The target is the archaeal large ribosomal subunit protein uL24.

Target sequence: MNTVISAQPRKQRNFRRNAPLHKRQKMMGCLLSKELRNEYNRRTIPVRKKDIVKVMRGEFKDKIGEVLRVDPDKYKIYVDQVTSAKADGTKVESAIDPSNVMVTNLFLEDEKRRKVLGRKISATEDE

Starting nanobody, numbered sequentially rather than by an antibody scheme: EVQLVESGGGLVQAGGSLRLSCVASGITIRNRDMAWYRQPPGNERDWVATIRSDNEYYADSVKGRFTVSRDNAKNTLYLQMNSLEPEDTATYYCWDFKRQIWGQGTLVTVSS

Modelled complex:
């Protein structure tokens, strides 16, 4: 499977939008913290609702919060603390590109997600 | 066996304070990433706060009112809840990220 990354942002967005859902979900990969990279022996993971992330760059740099929602169609995530206030005091979610965040804590209640991590460990057995 | 047991919930008037405890067994909580979540009646569990070895992080809805802390000697995680509002009514759960386990929860009811 070949994923094409272009330096031209419009072409990159169009490629991401037209890919099948499972490829789009893989493109939602976020960098893992150093501790998590060591624990799970991987650099990235597709980010999920409830993961705790740190914003690494941009307007909301250094904000830390829970992923509230993932939008694979737009390649955006929404994070607690990453909001703007309306005139009535209501917080409005601000969309963030997954490439701009780092996952610091994983939420692994989903058995399928746990199997993916275990499968990587099993793939190092006696072949 | 690893267990997390919450306590300290109850009925409290709006504006009041309450401290929840989460006693851990089978793990040592020192330097572990742990969290508090809450489930309001009829709703999903919402993140409240996370404690890491070097800092604490809070959801916007509780920031400035709630404080997460731990006592390593008692192997207990705490949630100090101040300036409680009726919207804080929920069952509160302790969570350990490494073992991916919940406690049984403790009910907090805030009356107006």

All structures and binding effects described here are computed, and none has been measured.

Step 1. The starting nanobody is the first template, the best design so far. Its D33, in CDR1, hydrogen-bonds to and packs against target N105, while R52, in CDR2, grazes target E35, T104 and N105. What do the mutations D33I and R52T do?

Prediction: The variant is expected to be a much weaker binder, with no reliable placement on the target. Isoleucine cannot supply aspartate's hydrogen bond, a plausible cost, though R52T may contribute.

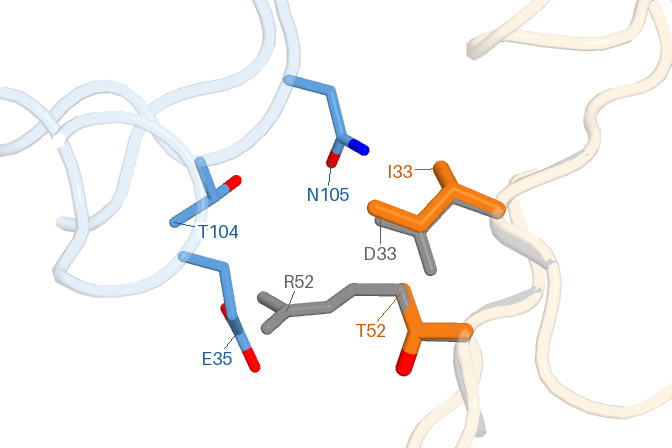
D33I and R52T on the template pose near target E35, T104 and N105, with old side chains gray, new ones orange and target residues blue. Each close-up shows one of several predicted models, with close polar atoms joined by dashes; some don't hold up in repeat predictions, and the text doesn't count them.

Step 2. The binder's F97, in CDR3, rests against target I52 and N105. How does F97T fare together with D33Y, at the hydrogen bond to N105?

Prediction: The pair comes out far behind in the prediction, and its pose is uncertain. Threonine probably covers too little surface, while tyrosine may be too bulky to replace aspartate.

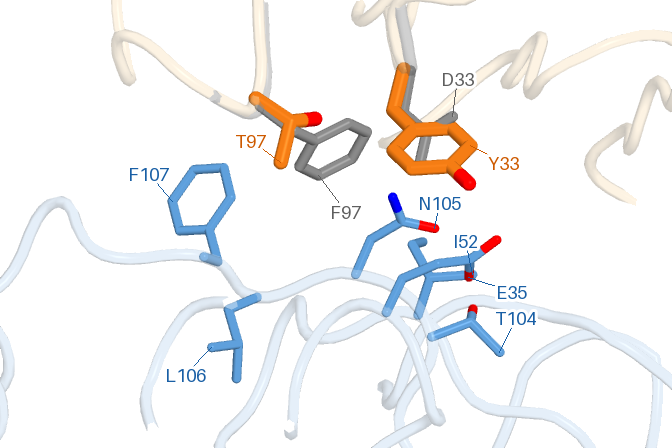
D33Y and F97T on the template pose, near target I52 and N105.

Step 3. In CDR3, K98 brushes target E39, and Q100 hydrogen-bonds to the backbone of target L106 and L108 while packing on L108. What follows from K98R with Q100E?

Prediction: Binding is predicted to weaken sharply, leaving no trustworthy pose. Arginine preserves the charge, so suspicion falls on glutamate, which lacks the amide NH₂ that can donate hydrogen bonds to backbone carbonyls.

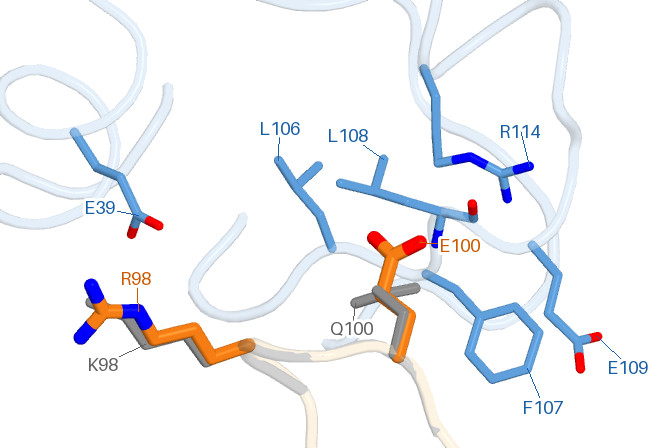
Q100E and K98R on the template pose, near target E39, L106 and L108.

Step 4. F97H alters the ring lying on target I52 and N105, and K98D reverses the charge beside target E39. What is their combined effect?

Prediction: They are expected to hurt greatly, and no convincing complex forms. Histidine is smaller and more polar than phenylalanine, and aspartate could repel E39.

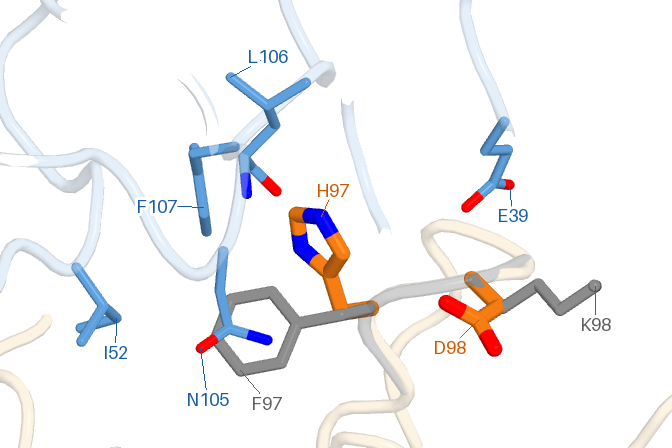
F97H and K98D on the template pose, near target E39, I52 and N105.

Step 5. In CDR2, Y58 hydrogen-bonds through the backbone to target Q81, and R52 skims the area around target N105. What happens with R52G and Y58H?

Prediction: This design falls far behind in the prediction, without a dependable pose. The contacts explain little, since a backbone bond need not depend on the side chain. Glycine might loosen the loop.

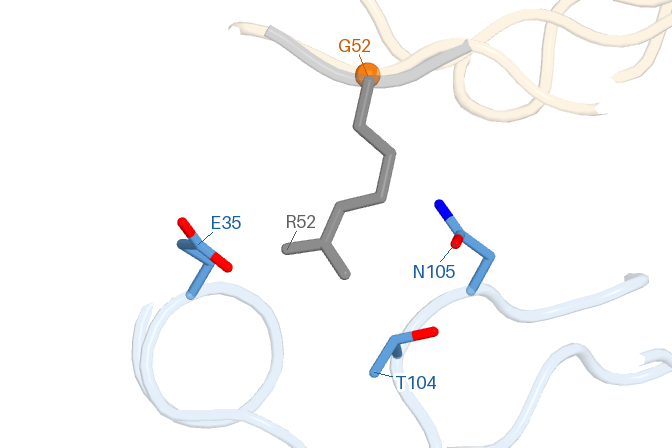
R52G on the template pose, near target E35, T104 and N105.

Step 6. A59, in CDR2, has only glancing contact with target D80 and Q81, as K98 does with target E39. How do A59V and K98R compare with the template?

Prediction: A far weaker binder is expected, with no settled position. Such light contacts offer no clear reason, although valine might crowd the neighboring binder residues Y58 and D60, which both hydrogen-bond to the target.

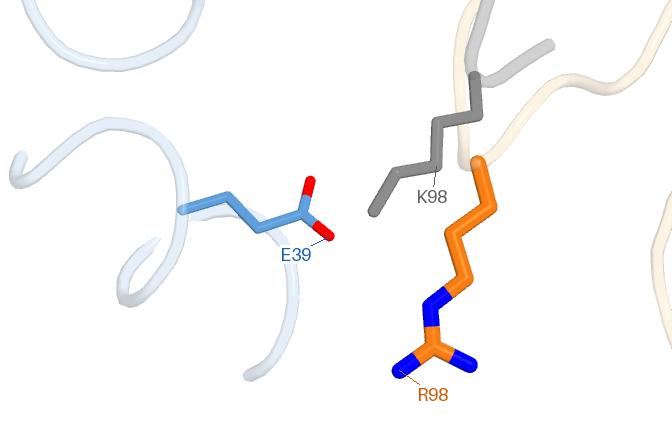
K98R beside target E39.

Step 7. R52Y puts a ring at the light contact with target E35, T104 and N105, and Y58F removes a hydroxyl from the residue bonded to target Q81. What results?

Prediction: The mutations are predicted to weaken binding greatly, and the pose becomes unreliable. Phenylalanine can still make a backbone bond, so added bulk or lost charge at 52 is a reasonable suspect.

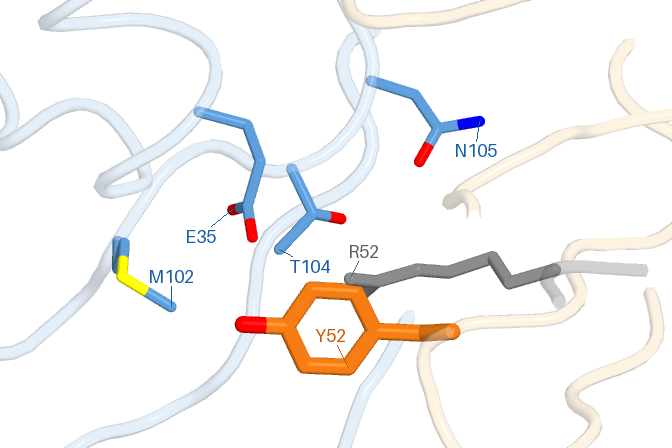
R52Y near target E35, M102, T104 and N105.

Step 8. D33 bonds to target N105, and R52 lies at its fringe. What if both become amides, through D33N and R52N?

Prediction: The change is expected to hurt badly, with no credible docking. Asparagine nearly matches aspartate in shape, so charge at 33, or charge and reach at 52, may matter.

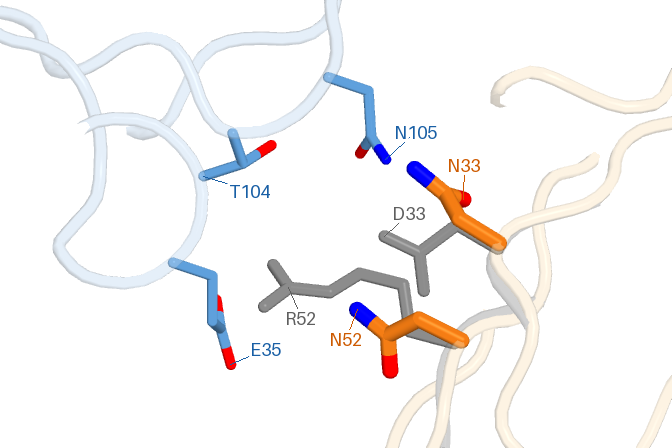
D33N and R52N on the template pose, near target E35, T104 and N105.

Step 9. T50, in CDR2, scarcely reaches target I52, while F97 packs on target I52 and N105. Where do T50I and F97Y leave the design?

Prediction: It comes out about level in the prediction, and the template stays. The binder's I50 now packs on target N105, and Y97 lies against N105 and L106 but leaves I52. The gains and losses may cancel.

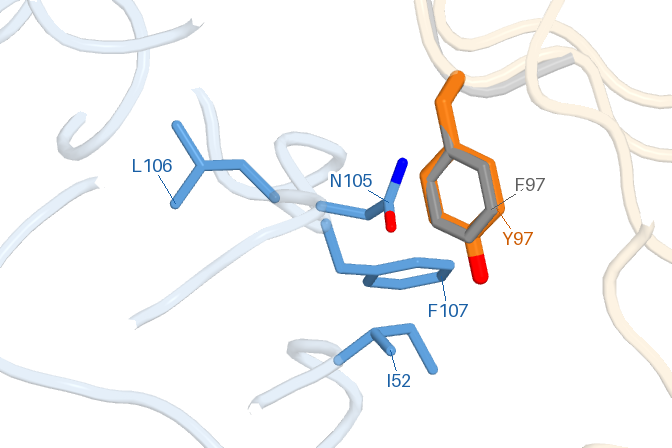
F97Y among target I52, N105, L106 and F107.

Step 10. Q100N shortens the side chain bonded to the backbone of target L106 and L108, and R52Q removes a charge near target E35 and N105. What is the effect?

Prediction: Much weaker binding is predicted, with the placement unresolved. Asparagine keeps the amide but, being one carbon shorter, may fail to reach the target backbone. R52Q could share the cost.

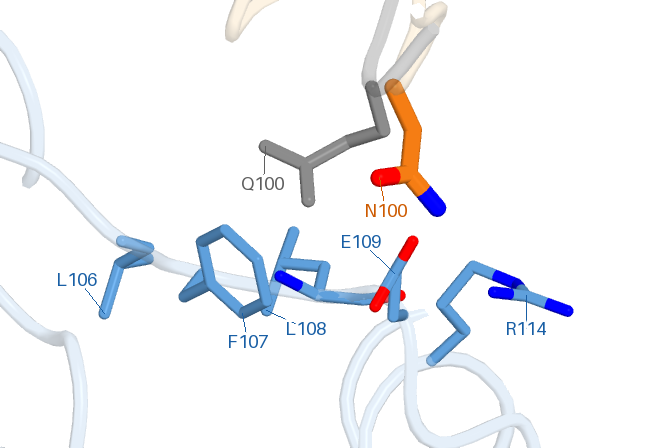
Q100N on the template pose, beside target L106, F107 and L108.

Step 11. Y57, in CDR2, packs against target I64, and F97 against target I52 and N105. How do Y57F and F97N perform?

Prediction: They finish far behind in the prediction and yield no firm pose. Position 57 keeps its ring, so the likelier problem is a small polar asparagine facing hydrophobic I52.

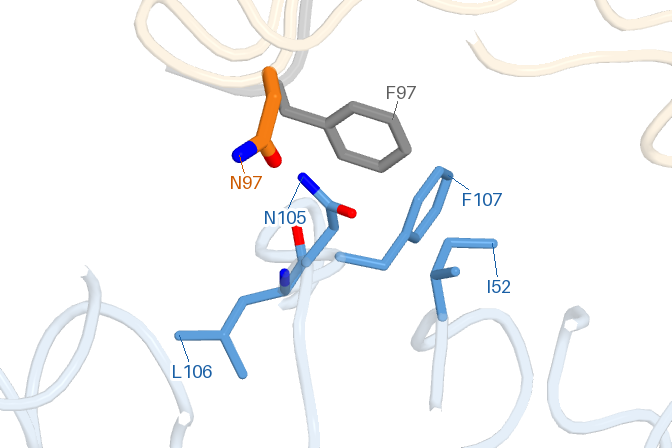
F97N on the template pose, near target I52, N105, L106 and F107.

Step 12. W95, in CDR3, packs on target F107 and E109, near Q100's bonds to the target backbone. What comes of W95K with Q100I?

Prediction: The variant is expected to bind far more weakly and cannot be placed with confidence. Lysine might suit E109 but gives up the aromatic contact with F107, and isoleucine has no side-chain hydrogen bonds to offer.

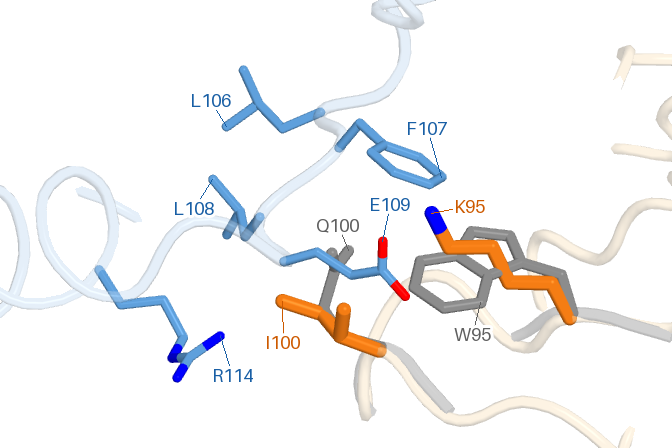
Q100I and W95K on the template pose, near target L106, F107, L108 and E109.

Step 13. Y57M swaps the ring on target I64 for a flexible chain. What does it do alongside R52Q, at the edge of target N105?

Prediction: The combination is expected to hurt severely, with no clear binding position. Methionine may cover I64 less well, but R52Q also appears in step 10, so the cause stays open.

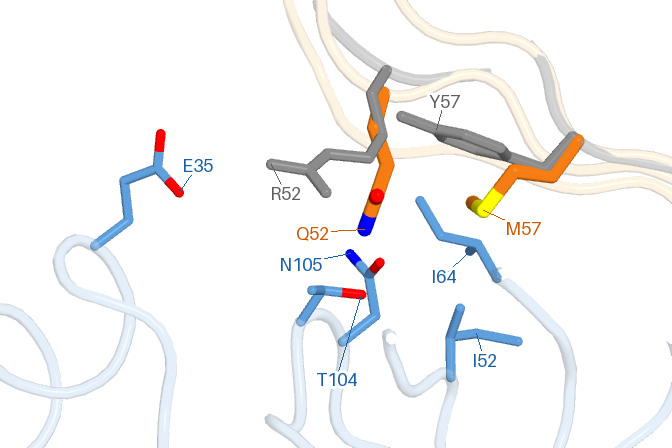
R52Q and Y57M on the template pose, near target E35, I64 and N105.

Step 14. F97W enlarges the ring on target I52 and N105, while Q100K replaces the amide bonded to target L106 and L108. How does this pair fare?

Prediction: It is predicted to weaken binding drastically, and the pose is doubtful. Lysine may be unable to reproduce glutamine's hydrogen-bond geometry, though this step alone cannot clear tryptophan.

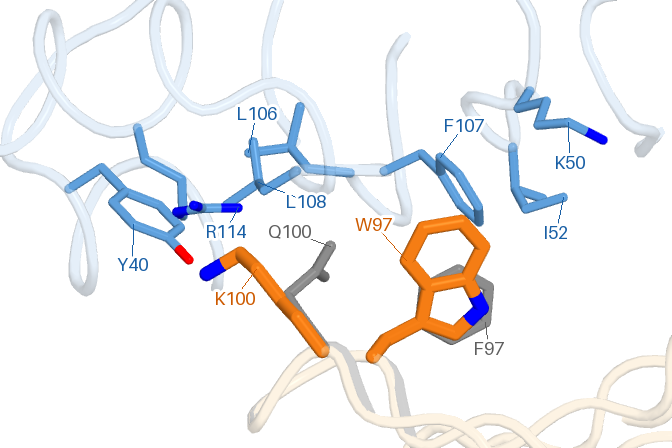
F97W and Q100K on the template pose, near target I52, L106 and L108.

Step 15. What happens when F97W, at the contact with target I52 and N105, is paired with R52K, where arginine only grazes target E35, T104 and N105?

Prediction: This variant is expected to be a stronger binder and becomes the template. K52 hydrogen-bonds to target N105, and W97 extends its packing across target I52, N105, L106 and F107. The new bond and the broader ring could both contribute. Since tryptophan is accommodated here, Q100K looks like the main liability in step 14.

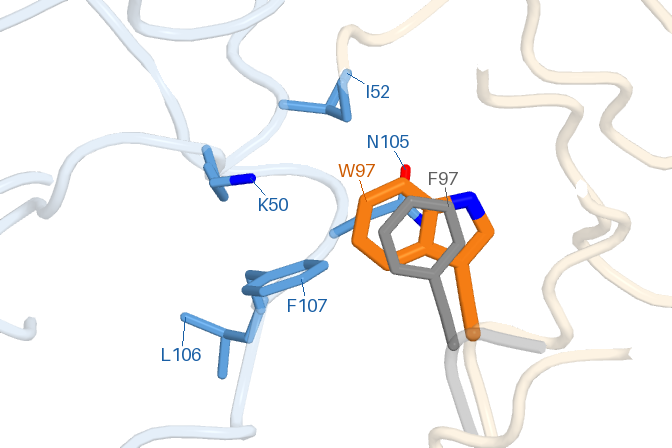
F97W among target K50, I52, N105, L106 and F107.

Step 16. In the new template, W95 packs on target F107, while N55, in CDR2, has no lasting contact with the target. What do N55G and W95F do?

Prediction: They come out ahead in the prediction, and both join the template. F95 still packs on F107, and G55 stays out of steady contact, so the contacts do not explain the gain. The smaller ring may fit more easily, or glycine may relax the CDR2 turn.

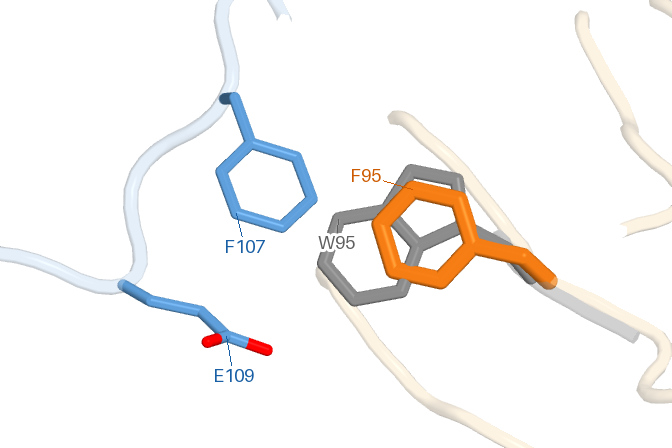
W95F beside target F107 and E109.

Step 17. F95 sits on target F107, and W97 spans target I52, N105, L106 and F107. What is the result of F95L with W97F?

Prediction: The mutations are expected to hurt, so the template is kept. L95 makes no steady contact, F97 packs only on N105, and Q100 loses its bond to the backbone of target L108. Binder E44 and R45 gain salt bridges to target K50 and E109 respectively, and K52 gains a hydrogen bond to target T104. These apparently cannot make up for the thinner packing.

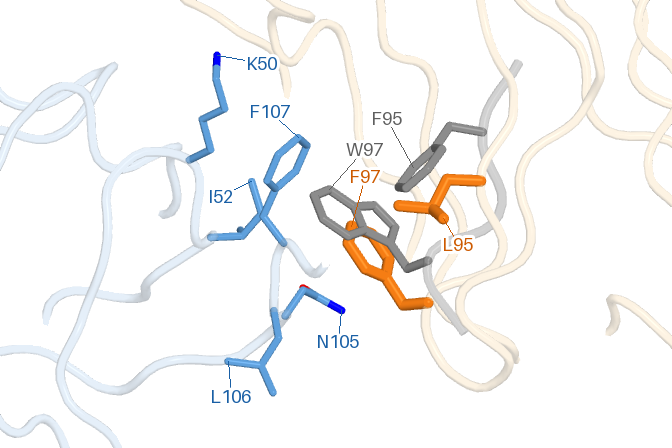
W97F and F95L near target I52, N105, L106 and F107.

Step 18. D33 still hydrogen-bonds to target N105, and Y57 still lies on target I64. How do D33F and Y57L fare?

Prediction: The design drops far behind in the prediction, with no dependable pose. Phenylalanine cannot make the bond to N105, and leucine may cover less of I64.

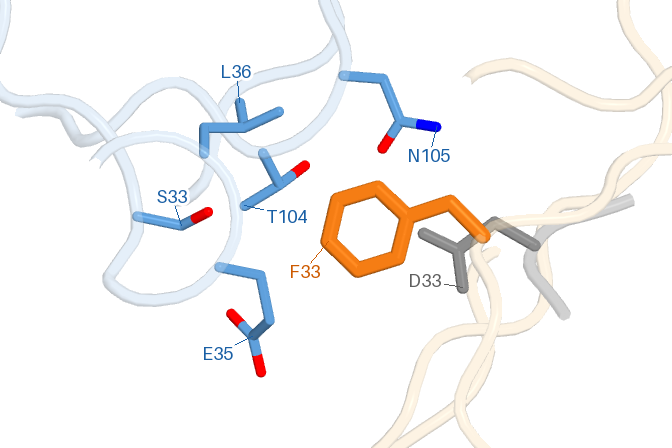
D33F near target S33, E35, L36, T104 and N105.

The best design overall comes from step 16 and carries R52K, N55G, W95F and F97W. It is expected to be a much stronger binder than the starting nanobody, although its modelled interface is only moderately confident.

Final sequence: EVQLVESGGGLVQAGGSLRLSCVASGITIRNRDMAWYRQPPGNERDWVATIKSDGEYYADSVKGRFTVSRDNAKNTLYLQMNSLEPEDTATYYCFDWKRQIWGQGTLVTVSS

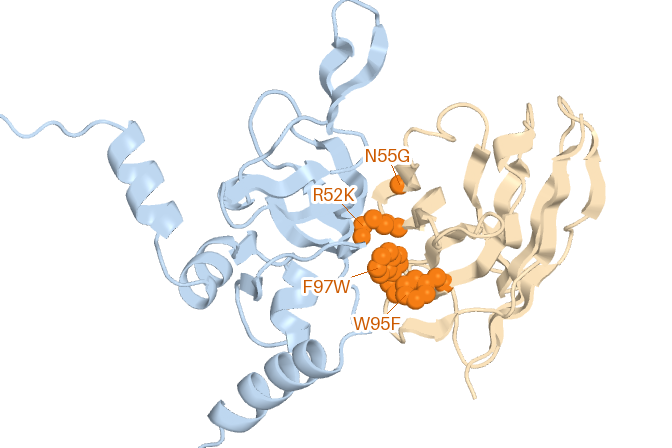
The final complex, with the target pale blue, the binder pale orange and side chains that differ from the start as orange spheres.

The predictions favor aromatic cover for the target's I52 and its N105 to F107 stretch: tryptophan at binder position 97, phenylalanine at 95 and framework W102 against F107. They also favor polar partners around that patch, with D33 and K52 bonding to target N105 and Q100 to the backbone of target L106 and L108.

Elsewhere, binder W47 packs on target I52, G65, E66 and D80, and Y57 on target I64. Binder Y58 and K63 bond to target Q81, while D60 makes a backbone bond to target D80 and a salt bridge with target K91. The framework residues are never varied, so only the modelled contacts support their role.

The predictions argue against replacing D33 or Q100, even with close relatives, against giving up the rings at 95 and 97, and against uncharged residues at 52. Because every mutation is tried in a pair, these preferences for single positions remain inferences.